# Gar1 and a nanobody, one edit at a time

The target is the H/ACA RNA-protein complex protein Gar1, from the TACK group; the sequence may be one domain of it.

Target: MKKLGIVLHKAKSGNIVVKGTEFFKPSLQVYDEKGKRVGFVIETFGPVASPYILVKPTTDRVRKLIGKTLYVKEVADSVEGKGN

Starting nanobody, numbered sequentially along the chain: QVQLVESGGGLVQAGGSLRLSCAVSGRTSSDYNYGWFRQAPGKEREFVAGIDWSEGYPYVADSAKGRFTISRDNAKNSVYLQMDSLKPEDTALYYCAATNGDIVDLYRGRGGYDYWGQGTQVTVSS

Computed backbone of the complex, before any changes:
């Protein structure tokens, strides 16, 4: 699991805003510290060195995530060899 | 209906400070998020700072980061822009604006604005 960032606040839409350190692609699955799926990445924006990451939650317990660290599935060894 | 009235603009020397105020009135003003924008002559209107009203979380454009601070006061139903270390390039008409959407959408150049104030002029002399 790779660190996504720390949850800053809940947006008016119900999405959560995360402070990260790098870009993350849309649709990446997002997990809590226990490895439970809590949502997915919508967009990365803002400063290059310390971007904001918008996450659409798949849980109704969003406020309990504020101040917590979230994670994504890393793409370790993810390149399918040399083509197949 | 939300109404926005800016104040606090004026003439100031470079390196000086100003505090802009946006008085918010209306039945549903607490349902909105607020931002400050500016427009210099011959330039497009640009985002300066915004605040999530309910969470109190601020966003500041890169050009103003470290110099400008946005805040809100629930009791006075007001939004403030503290501008420090002012530069001639900050000379512009400053607008308060309200949106019923996410403040992050304004920060990233998306979404619309439902209400605008008339603006307050800030002039920074060298």
């Amino acid at each position: 699991m790779k660190k996504l960032g720390i949850v800053l606040h809940k947006a008016k839409s119900g999405n959560i805003v995360v402070k990260g350190t790098e870009f993350f692609k849309p649709s990446l699955q997002v997990y809590d510290e226990k490895g439970k799926r809590v949502g997915f990445v919508i967009e990365t924006f803002g400063p290059v060195a310390s971007p904001y990451i918008l996450v659409k939650p798949t849980t109704d317990r969003v406020r309990k995530l504020i101040g917590k660290t979230l994670y994504v599935k890393e793409v370790a060894d993810s390149v399918e060899g040399k083509g197949n | 209906q939300v109404q926005l009235v800016e104040s606090g603009g004026g003439l100031v020397q470079a390196g000086g400070s100003l505090r802009l105020s946006c008085a918010v009135s209306g039945r549903t003003s607490s349902d909105y998020n607020y931002g400050w924008f500016r427009q210099a002559p011959g330039k497009e209107r640009e985002f300066v700072a915004g605040i999530d009203w309910s969470e109190g979380y601020p966003y500041v454009a890169d050009s103003a980061k470290g110099r400008f601070t946005i805040s809100r006061d629930n009791a006075k139903n007001s939004v403030y822009l503290q501008m420090d270390s002012l530069k001639p390039e900050d000379t512009a008409l400053y607008y308060c604006a309200a949106t019923n959407g996410d403040i992050v959408d304004l920060y990233r150049g998306r979404g619309g604005y439902d209400y605008w104030g008339q603006g307050t002029q800030v002039t920074v002399s060298s």

Every structure and every binding outcome described here is computed by a structure prediction model; none is measured.

## Round 1

Q: Does the Asp52His/Glu55Asp variant retain less affinity for the target than the baseline, here the starting design?

A: Yes, it is predicted to retain less, so the baseline stays as it is. Both residues sit in CDR2. In the baseline, Asp52 only grazes the target's His9, Lys10, Ala11 and Lys12, while Glu55 packs against His9 and forms a salt bridge with Arg63. The variant yields no pose firm enough to read new contacts from. One possible reason is that His52 gives up a negative charge beside the target's lysines, but the two edits can't be separated.

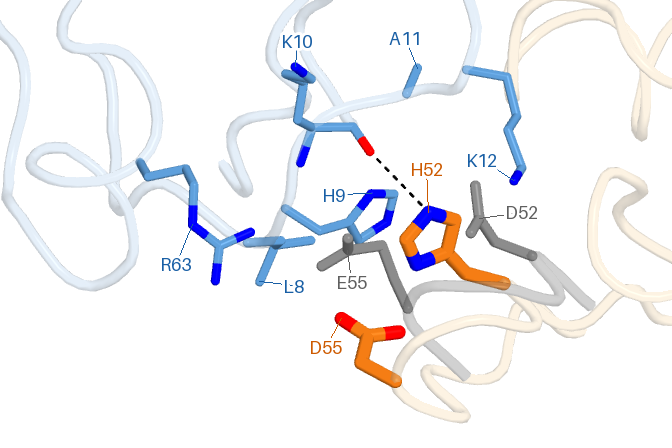
Close-up of Asp52His/Glu55Asp, with the old side chains in gray, the new ones in orange and target residues Leu8, His9, Lys10, Ala11, Lys12 and Arg63 in blue. Each close-up shows one of several predicted models, with close polar atoms joined by dashes; some don't hold up in repeat predictions, and the text doesn't count them.

## Round 2

Q: If I introduce Arg108Ser/Arg110Lys, does binding go down?

A: Yes, it is predicted to drop, and neither edit is kept. These CDR3 arginines both form salt bridges with the target's Glu43, and Arg108 also packs on Glu43 and Phe45. The variant's placement is too uncertain to show what replaces those contacts. Lys110 keeps a positive charge but Ser108 does not, so lost charge opposite Glu43 is a plausible cause, though the pair is only tested together.

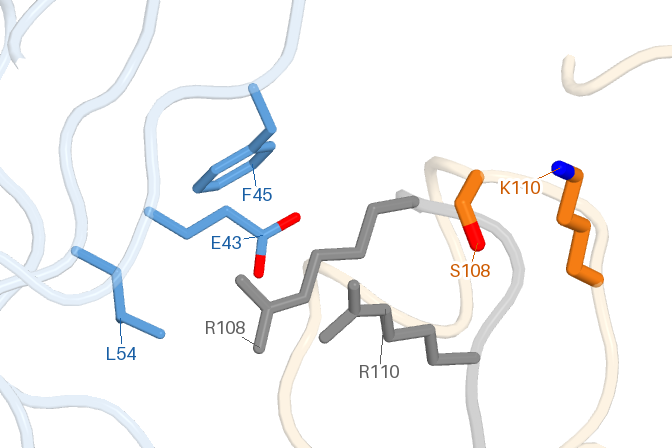
Close-up of Arg108Ser/Arg110Lys beside target residues Glu43, Phe45 and Leu54.

## Round 3

Q: If Tyr59Leu/Asn100Arg were adopted, would it be worth keeping for binding purposes?

A: No, binding is predicted to decline sharply with it, and the baseline is unchanged. Tyr59, in CDR2, hydrogen-bonds to the target's His9 and packs on His9 and Tyr52. Asn100, in CDR3, uses its backbone to hydrogen-bond to Lys12. No reliable pose emerges for the variant. Leucine has neither an aromatic ring nor a hydrogen-bonding group, which may hurt at 59, but Arg100 could contribute too.

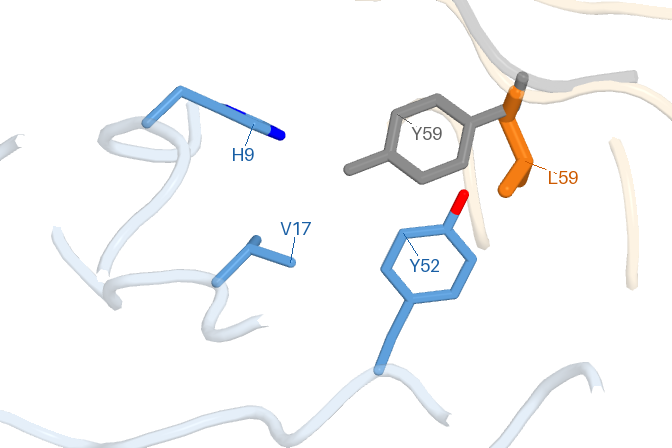
Close-up of Tyr59Leu, laid onto the earlier design's pose, with target residues His9, Val17 and Tyr52.

## Round 4

Q: Does the Tyr59Trp/Val104Ile variant retain less affinity for the target than the baseline?

A: No, it is predicted to retain about the same, so the baseline is not replaced. Trp59 keeps the hydrogen bond to the target's His9 and the packing on His9 and Tyr52, and it also reaches Val17 and Phe45. In CDR3, Ile104 packs on Phe45 just as Val104 does. Elsewhere, Asp31 gains a backbone hydrogen bond to Lys12, while Asp102 loses its hydrogen bonds to Ser13. The likely reading is that both swaps preserve the local chemistry, with gains and losses roughly cancelling.

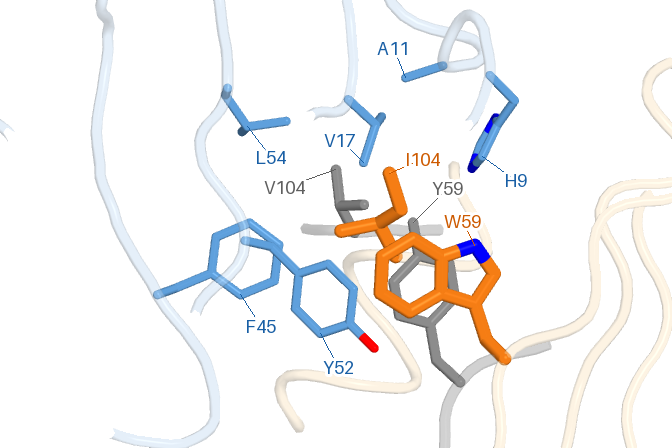
Close-up of Tyr59Trp/Val104Ile with target residues His9, Ala11, Val17, Phe45, Tyr52 and Leu54.

## Round 5

Q: If I introduce Tyr57Leu/Arg108Leu, does binding go down?

A: Yes, a large drop is predicted, and both edits are set aside. Tyr57, in CDR2, packs on the target's Leu8 and His9; Arg108, in CDR3, packs on Glu43 and Phe45 and forms a salt bridge with Glu43. The model doesn't settle on a dependable pose for the variant. Leucine at 108 carries no charge to pair with Glu43, which probably matters, but the share owed to Leu57 is unknown.

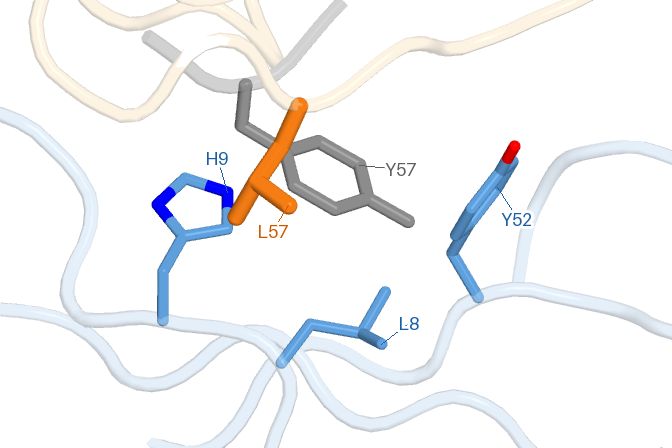
Close-up of Tyr57Leu with target residues Leu8, His9 and Tyr52.

## Round 6

Q: If Asn33Arg/Tyr107Phe were adopted, would it be worth keeping for binding purposes?

A: No, binding is predicted to decline with it, and the baseline holds. Asn33, in CDR1, makes only slight contact with the target's Lys12. Tyr107, in CDR3, packs on Phe45, Gly46 and Tyr52. The new contacts can't be read with confidence. Phe107 keeps the aromatic ring, whereas Arg33 brings positive charge near a lysine, so repulsion is one possible explanation; the loss of tyrosine's hydroxyl can't be excluded.

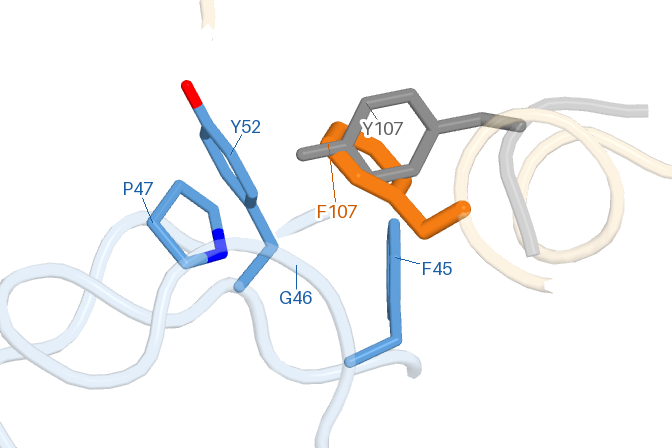
Close-up of Tyr107Phe with target residues Phe45, Gly46, Pro47 and Tyr52.

## Round 7

Q: Does the Gly101Arg/Arg110Met variant retain less affinity for the target than the baseline?

A: Yes, it is predicted to retain less, and the baseline carries on unedited. Both positions are in CDR3. Gly101 lies lightly against the target's Lys12, and Arg110 forms a salt bridge with Glu43. The variant's pose is not trustworthy enough to compare. Charge offers a tentative reason: the pair adds a positive group near Lys12 and removes one that pairs with Glu43. Which change matters more stays open.

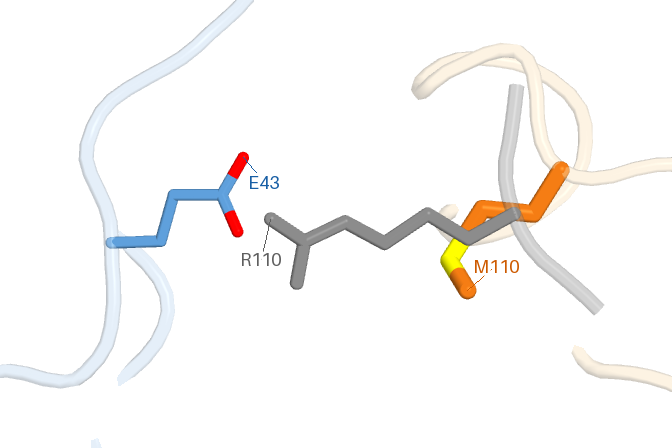
Close-up of Arg110Met with target residue Glu43.

## Round 8

Q: If I introduce Tyr59Phe/Asp102Asn, does binding go down?

A: Yes, it is predicted to fall a long way, so neither edit is carried forward. Tyr59 hydrogen-bonds to the target's His9 and packs on His9 and Tyr52. Asp102, in CDR3, packs on Ala11 and Ser13 and hydrogen-bonds to Ser13 and to the backbone of Lys12 and Ser13. No clear pose is available for the variant. Phe59 lacks the hydroxyl and Asn102 lacks the negative charge; either loss could plausibly contribute.

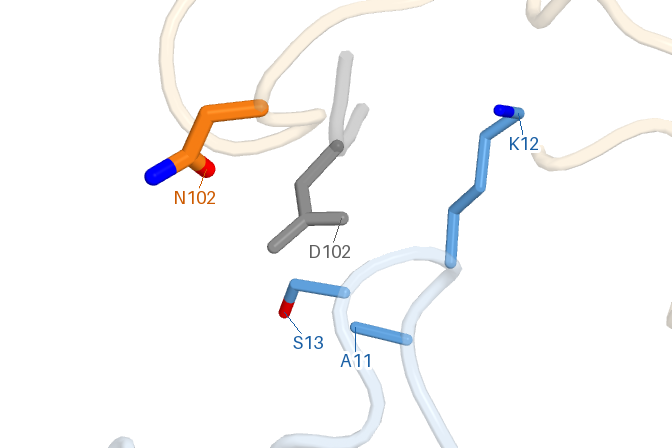
Close-up of Asp102Asn, laid onto the earlier design's pose, with target residues Ala11, Lys12 and Ser13.

## Round 9

Q: If Tyr59Phe were adopted by itself, would it be worth keeping for binding purposes?

A: No, binding is predicted to decline heavily, and Tyr59 stays in the baseline. This single edit removes only a hydroxyl, yet the model loses its confident pose. Since Phe59 keeps the ring but can't make a side-chain hydrogen bond, the bond to the target's His9 is probably important. That fits Trp59, which keeps such a bond and comes out about level. It also means Phe59 is enough to account for a large decline in Round 8, leaving Asn102's effect unresolved.

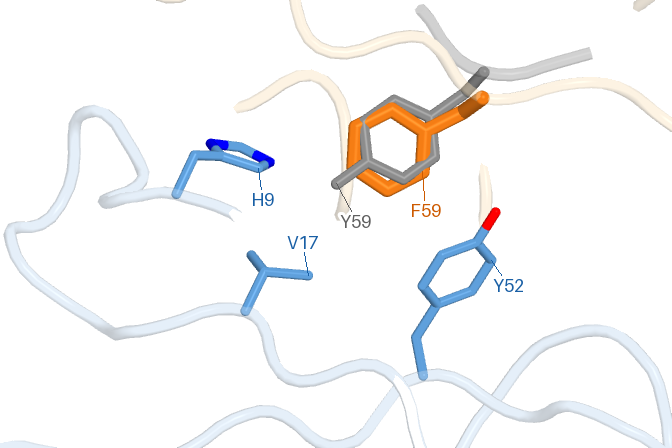
Close-up of Tyr59Phe with target residues His9, Val17 and Tyr52.

## Round 10

Q: Does the Tyr107Arg variant retain less affinity for the target than the baseline?

A: Yes, far less by prediction, so Tyr107 remains. In the baseline this CDR3 tyrosine packs on the target's Phe45, Gly46 and Tyr52. With arginine, no pose is secure enough to describe. Arginine is charged and has no aromatic ring, so it is likely a poor substitute beside Phe45 and Tyr52. Here the edit stands alone, so the predicted loss belongs to position 107.

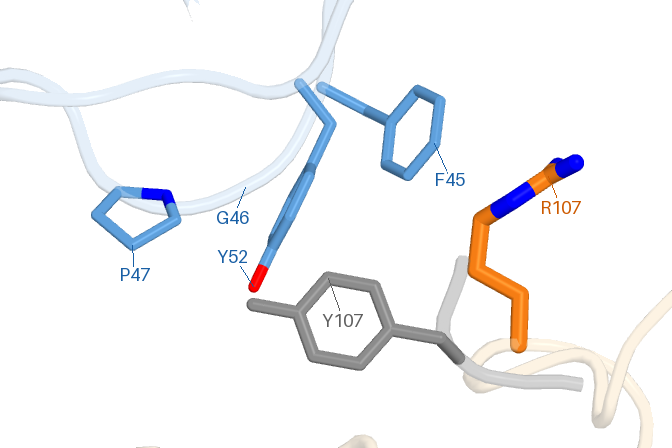
Close-up of Tyr107Arg, laid onto the earlier design's pose, with target residues Phe45, Gly46, Pro47 and Tyr52.

## Round 11

Q: If I introduce Ile103Val, does binding go down?

A: No, it is predicted to go up, and Val103 joins the baseline. Ile103, in CDR3, has no steady contact with the target, while Val103 packs on Ala11 and Phe45. Around it, Asp31 gains a backbone hydrogen bond to Lys12, Val104 reaches Leu54 and Tyr107 reaches Pro47. There are costs: Glu55 no longer packs on His9, and Asp102 loses its packing on Ala11 and its hydrogen bond to the backbone of Lys12. Valine's smaller size may let the loop settle more favorably.

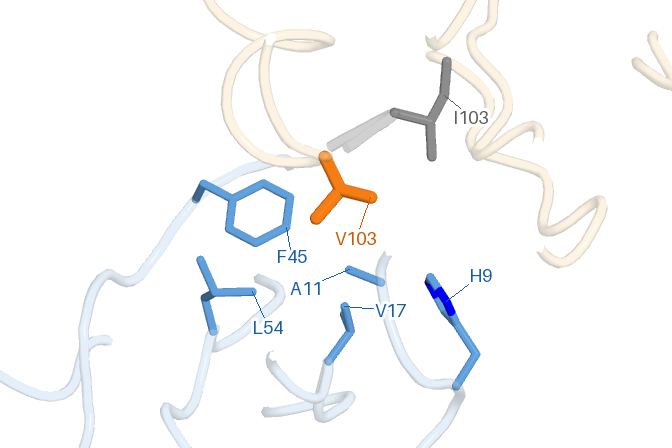
Close-up of Ile103Val with target residues His9, Ala11, Val17, Phe45 and Leu54.

## Round 12

Q: If Val104Ser/Asp105Ala were adopted, would it be worth keeping for binding purposes?

A: Yes, binding is predicted to improve greatly with it, and both edits enter the baseline. Val104 packs on the target's Glu43, Phe45 and Leu54; Ser104 keeps Phe45 and hydrogen-bonds to Glu43. Position 105, also in CDR3, has no steady target contact before or after. Asp102 gains a hydrogen bond to Asn15 and packing on Leu54, while Asn100 loses its backbone bond to Lys12. A polar serine plausibly suits charged Glu43 better than valine does, but Ala105 may also play a part.

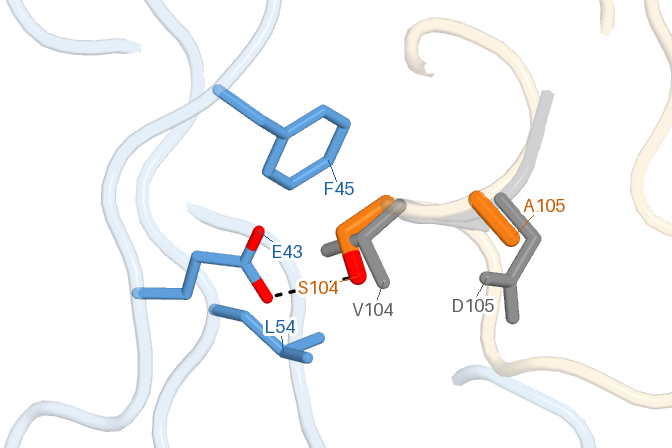
Close-up of Val104Ser/Asp105Ala with target residues Glu43, Phe45 and Leu54.

## Round 13

Q: Does the Glu55Asp/Tyr57Phe variant retain less affinity for the target than the baseline?

A: No, it is predicted to hold more, and both CDR2 edits are kept. By this point Glu55 merely brushes the target's His9 and Lys10; Asp55 hydrogen-bonds to His9. Phe57 packs on Leu8 and His9 exactly as Tyr57 does. The new hydrogen bond is a likely source of the gain, though the pair isn't split. Asp55 also appears in the weaker pair of Round 1, so its value may depend on its surroundings.

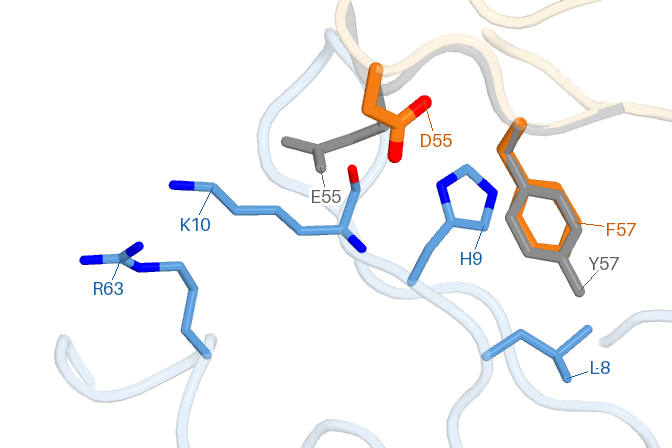
Close-up of Glu55Asp/Tyr57Phe with target residues Leu8, His9, Lys10 and Arg63.

## Round 14

Q: If I introduce Asp31Ser/Asp52Glu, does binding go down?

A: Yes, a steep drop is predicted, and the baseline keeps both aspartates. Asp31, in CDR1, hydrogen-bonds to the target's Lys12 through its own backbone. Asp52, in CDR2, packs on His9 and hydrogen-bonds to the backbone of Lys12. The variant has no pose worth interpreting. Glu52 keeps the charge but is longer, so a poorer fit is possible; the pair alone can't show whether that or Ser31 is responsible.

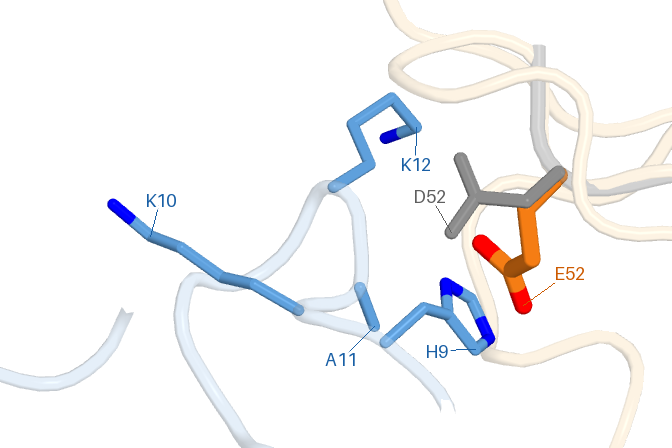
Close-up of Asp52Glu, laid onto the earlier design's pose, with target residues His9, Lys10, Ala11 and Lys12.

## Round 15

Q: If Ser104Leu were adopted, would it be worth keeping for binding purposes?

A: No, binding is predicted to decline severely, and Ser104 stays. Leu104 still packs on the target's Phe45 and adds Tyr52, but the hydrogen bond to Glu43 is gone. Asp102 also loses its bond to Asn15 and its packing on Leu54. Leucine is nonpolar, so it likely can't offer Glu43 what serine does, and the extra packing doesn't make up for it.

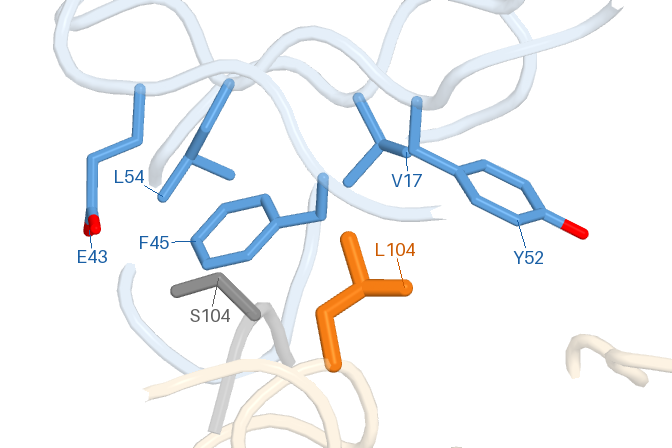
Close-up of Ser104Leu with target residues Val17, Glu43, Phe45, Tyr52 and Leu54.

## Round 16

Q: Does the Ser30Asp/Asp102Leu variant retain less affinity for the target than the baseline?

A: Yes, much less by prediction, and neither edit is retained. Ser30, in CDR1, has only a faint contact with the target's Lys12. Asp102 does more: it hydrogen-bonds to Ser13 and Asn15 and packs on Leu54. The variant's own contacts remain unclear. Leucine can't form side-chain hydrogen bonds, which probably counts against it here, but Asp30 is not tested separately.

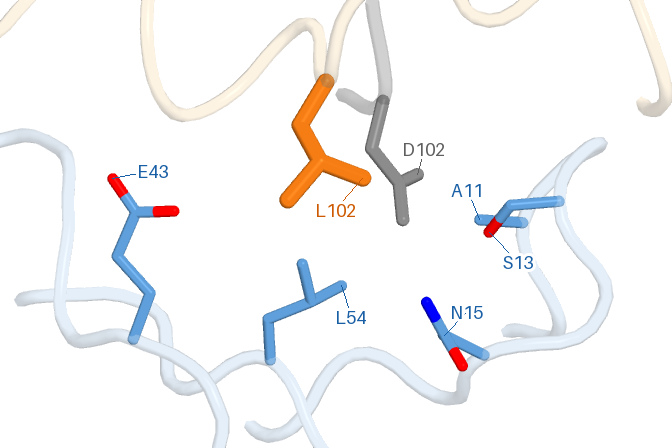
Close-up of Asp102Leu, laid onto the earlier design's pose, with target residues Ala11, Ser13, Asn15, Glu43 and Leu54.

## Round 17

Q: If I introduce Asp52Glu without any other edit, does binding go down?

A: Yes, it is predicted to drop steeply, so Asp52 is kept. The contacts don't explain this: Glu52 still packs on the target's His9, still hydrogen-bonds to the backbone of Lys12, and adds packing on Ala11 and Lys12. Perhaps the longer side chain carries a cost that a contact list doesn't show. The result also makes Glu52 sufficient for a large loss in Round 14, leaving Ser31 undecided.

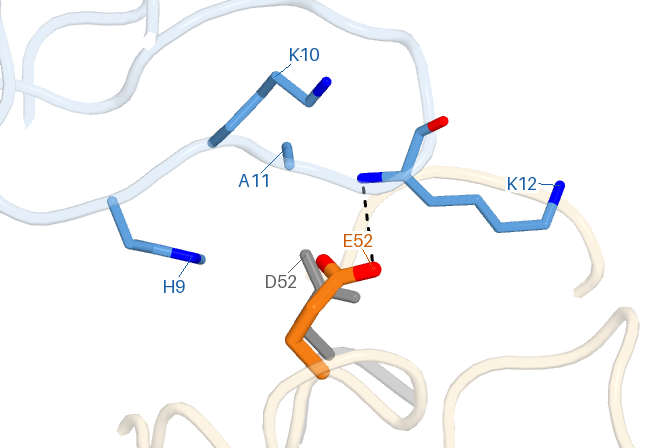
Close-up of Asp52Glu with target residues His9, Lys10, Ala11 and Lys12.

## Round 18

Q: If Asp102Gly/Tyr107Asp were adopted, would it be worth keeping for binding purposes?

A: No, binding is predicted to decline drastically, and the baseline is untouched. Asp102 hydrogen-bonds to the target's Ser13 and Asn15 and packs on Leu54; Tyr107 packs on Phe45, Gly46, Pro47 and Tyr52. No convincing pose follows the change. Glycine has no side chain to bond with and aspartate has no ring, so both positions probably lose something, in proportions this pair can't reveal.

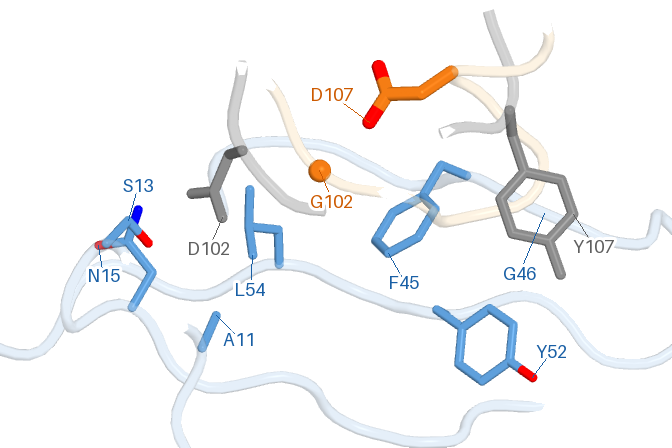
Close-up of Asp102Gly/Tyr107Asp, laid onto the earlier design's pose, with target residues Ala11, Ser13, Asn15, Phe45, Gly46, Tyr52 and Leu54.

## Round 19

Q: Does the Asp55Gly variant retain less affinity for the target than the baseline?

A: Yes, it is predicted to retain far less, and Asp55 stays. Gly55 has no steady contact with the target, so the hydrogen bond to His9 disappears. Asp52 also loses its bond to the backbone of Lys12, while Ser104 gains packing on Glu43. The missing side chain is the likely cause, and since this edit is alone, it supports Asp55 directly.

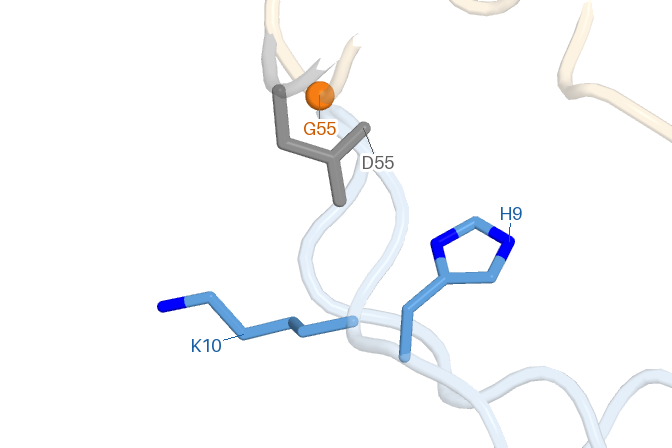
Close-up of Asp55Gly with target residues His9 and Lys10.

## The final design

The overall best is the baseline left after Round 19: the starting nanobody with Glu55Asp, Tyr57Phe, Ile103Val, Val104Ser and Asp105Ala. It is predicted to bind far better than the start.

Final design: QVQLVESGGGLVQAGGSLRLSCAVSGRTSSDYNYGWFRQAPGKEREFVAGIDWSDGFPYVADSAKGRFTISRDNAKNSVYLQMDSLKPEDTALYYCAATNGDVSALYRGRGGYDYWGQGTQVTVSS

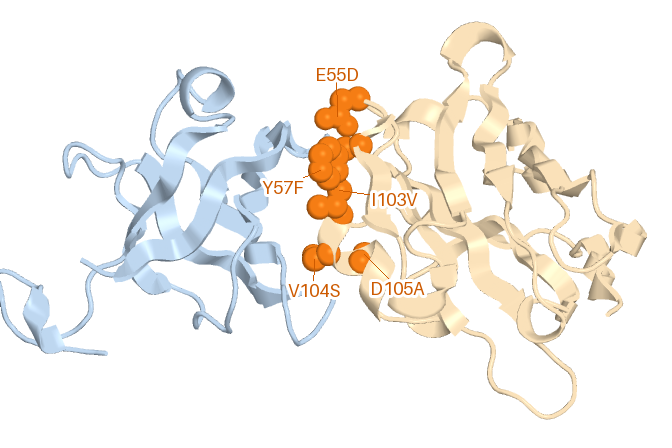
The whole final complex, with the target in pale blue, the binder in pale orange and the side chains that differ from the start as orange spheres.

## What this target wants from a binder

Around the target's His9 and Lys12, the predictions favor a CDR2 with short acids and aromatic rings. Asp52 is best left alone, since even glutamate is costly. Asp55 is favored over glycine, while its advantage over glutamate is seen only alongside Phe57. Position 59 needs a ring that can also hydrogen-bond to His9: tyrosine serves, tryptophan looks comparable in a paired test, and phenylalanine fails. Position 57 accepts phenylalanine against Leu8 and His9.

Around the target's Phe45 and Tyr52, the predictions favor Tyr107, with arginine clearly unfavorable and phenylalanine uncertain. Val103 is preferred to isoleucine. Near Glu43, Ser104 is much preferred to leucine, and Arg108 supplies a matching charge, though its replacements are tried only in pairs. Arg110 pairs with Glu43 at the start but not in the final interface, so its role is less certain. Asp102 bonds to Ser13 and Asn15, and every pair that replaces it does worse, without proving its share.

What the predictions advise against is trading polar or charged partners for greasy bulk, and, more tentatively, adding positive charge near Lys12. They also caution that more contacts need not mean better predicted binding, as Glu52 and Leu104 show.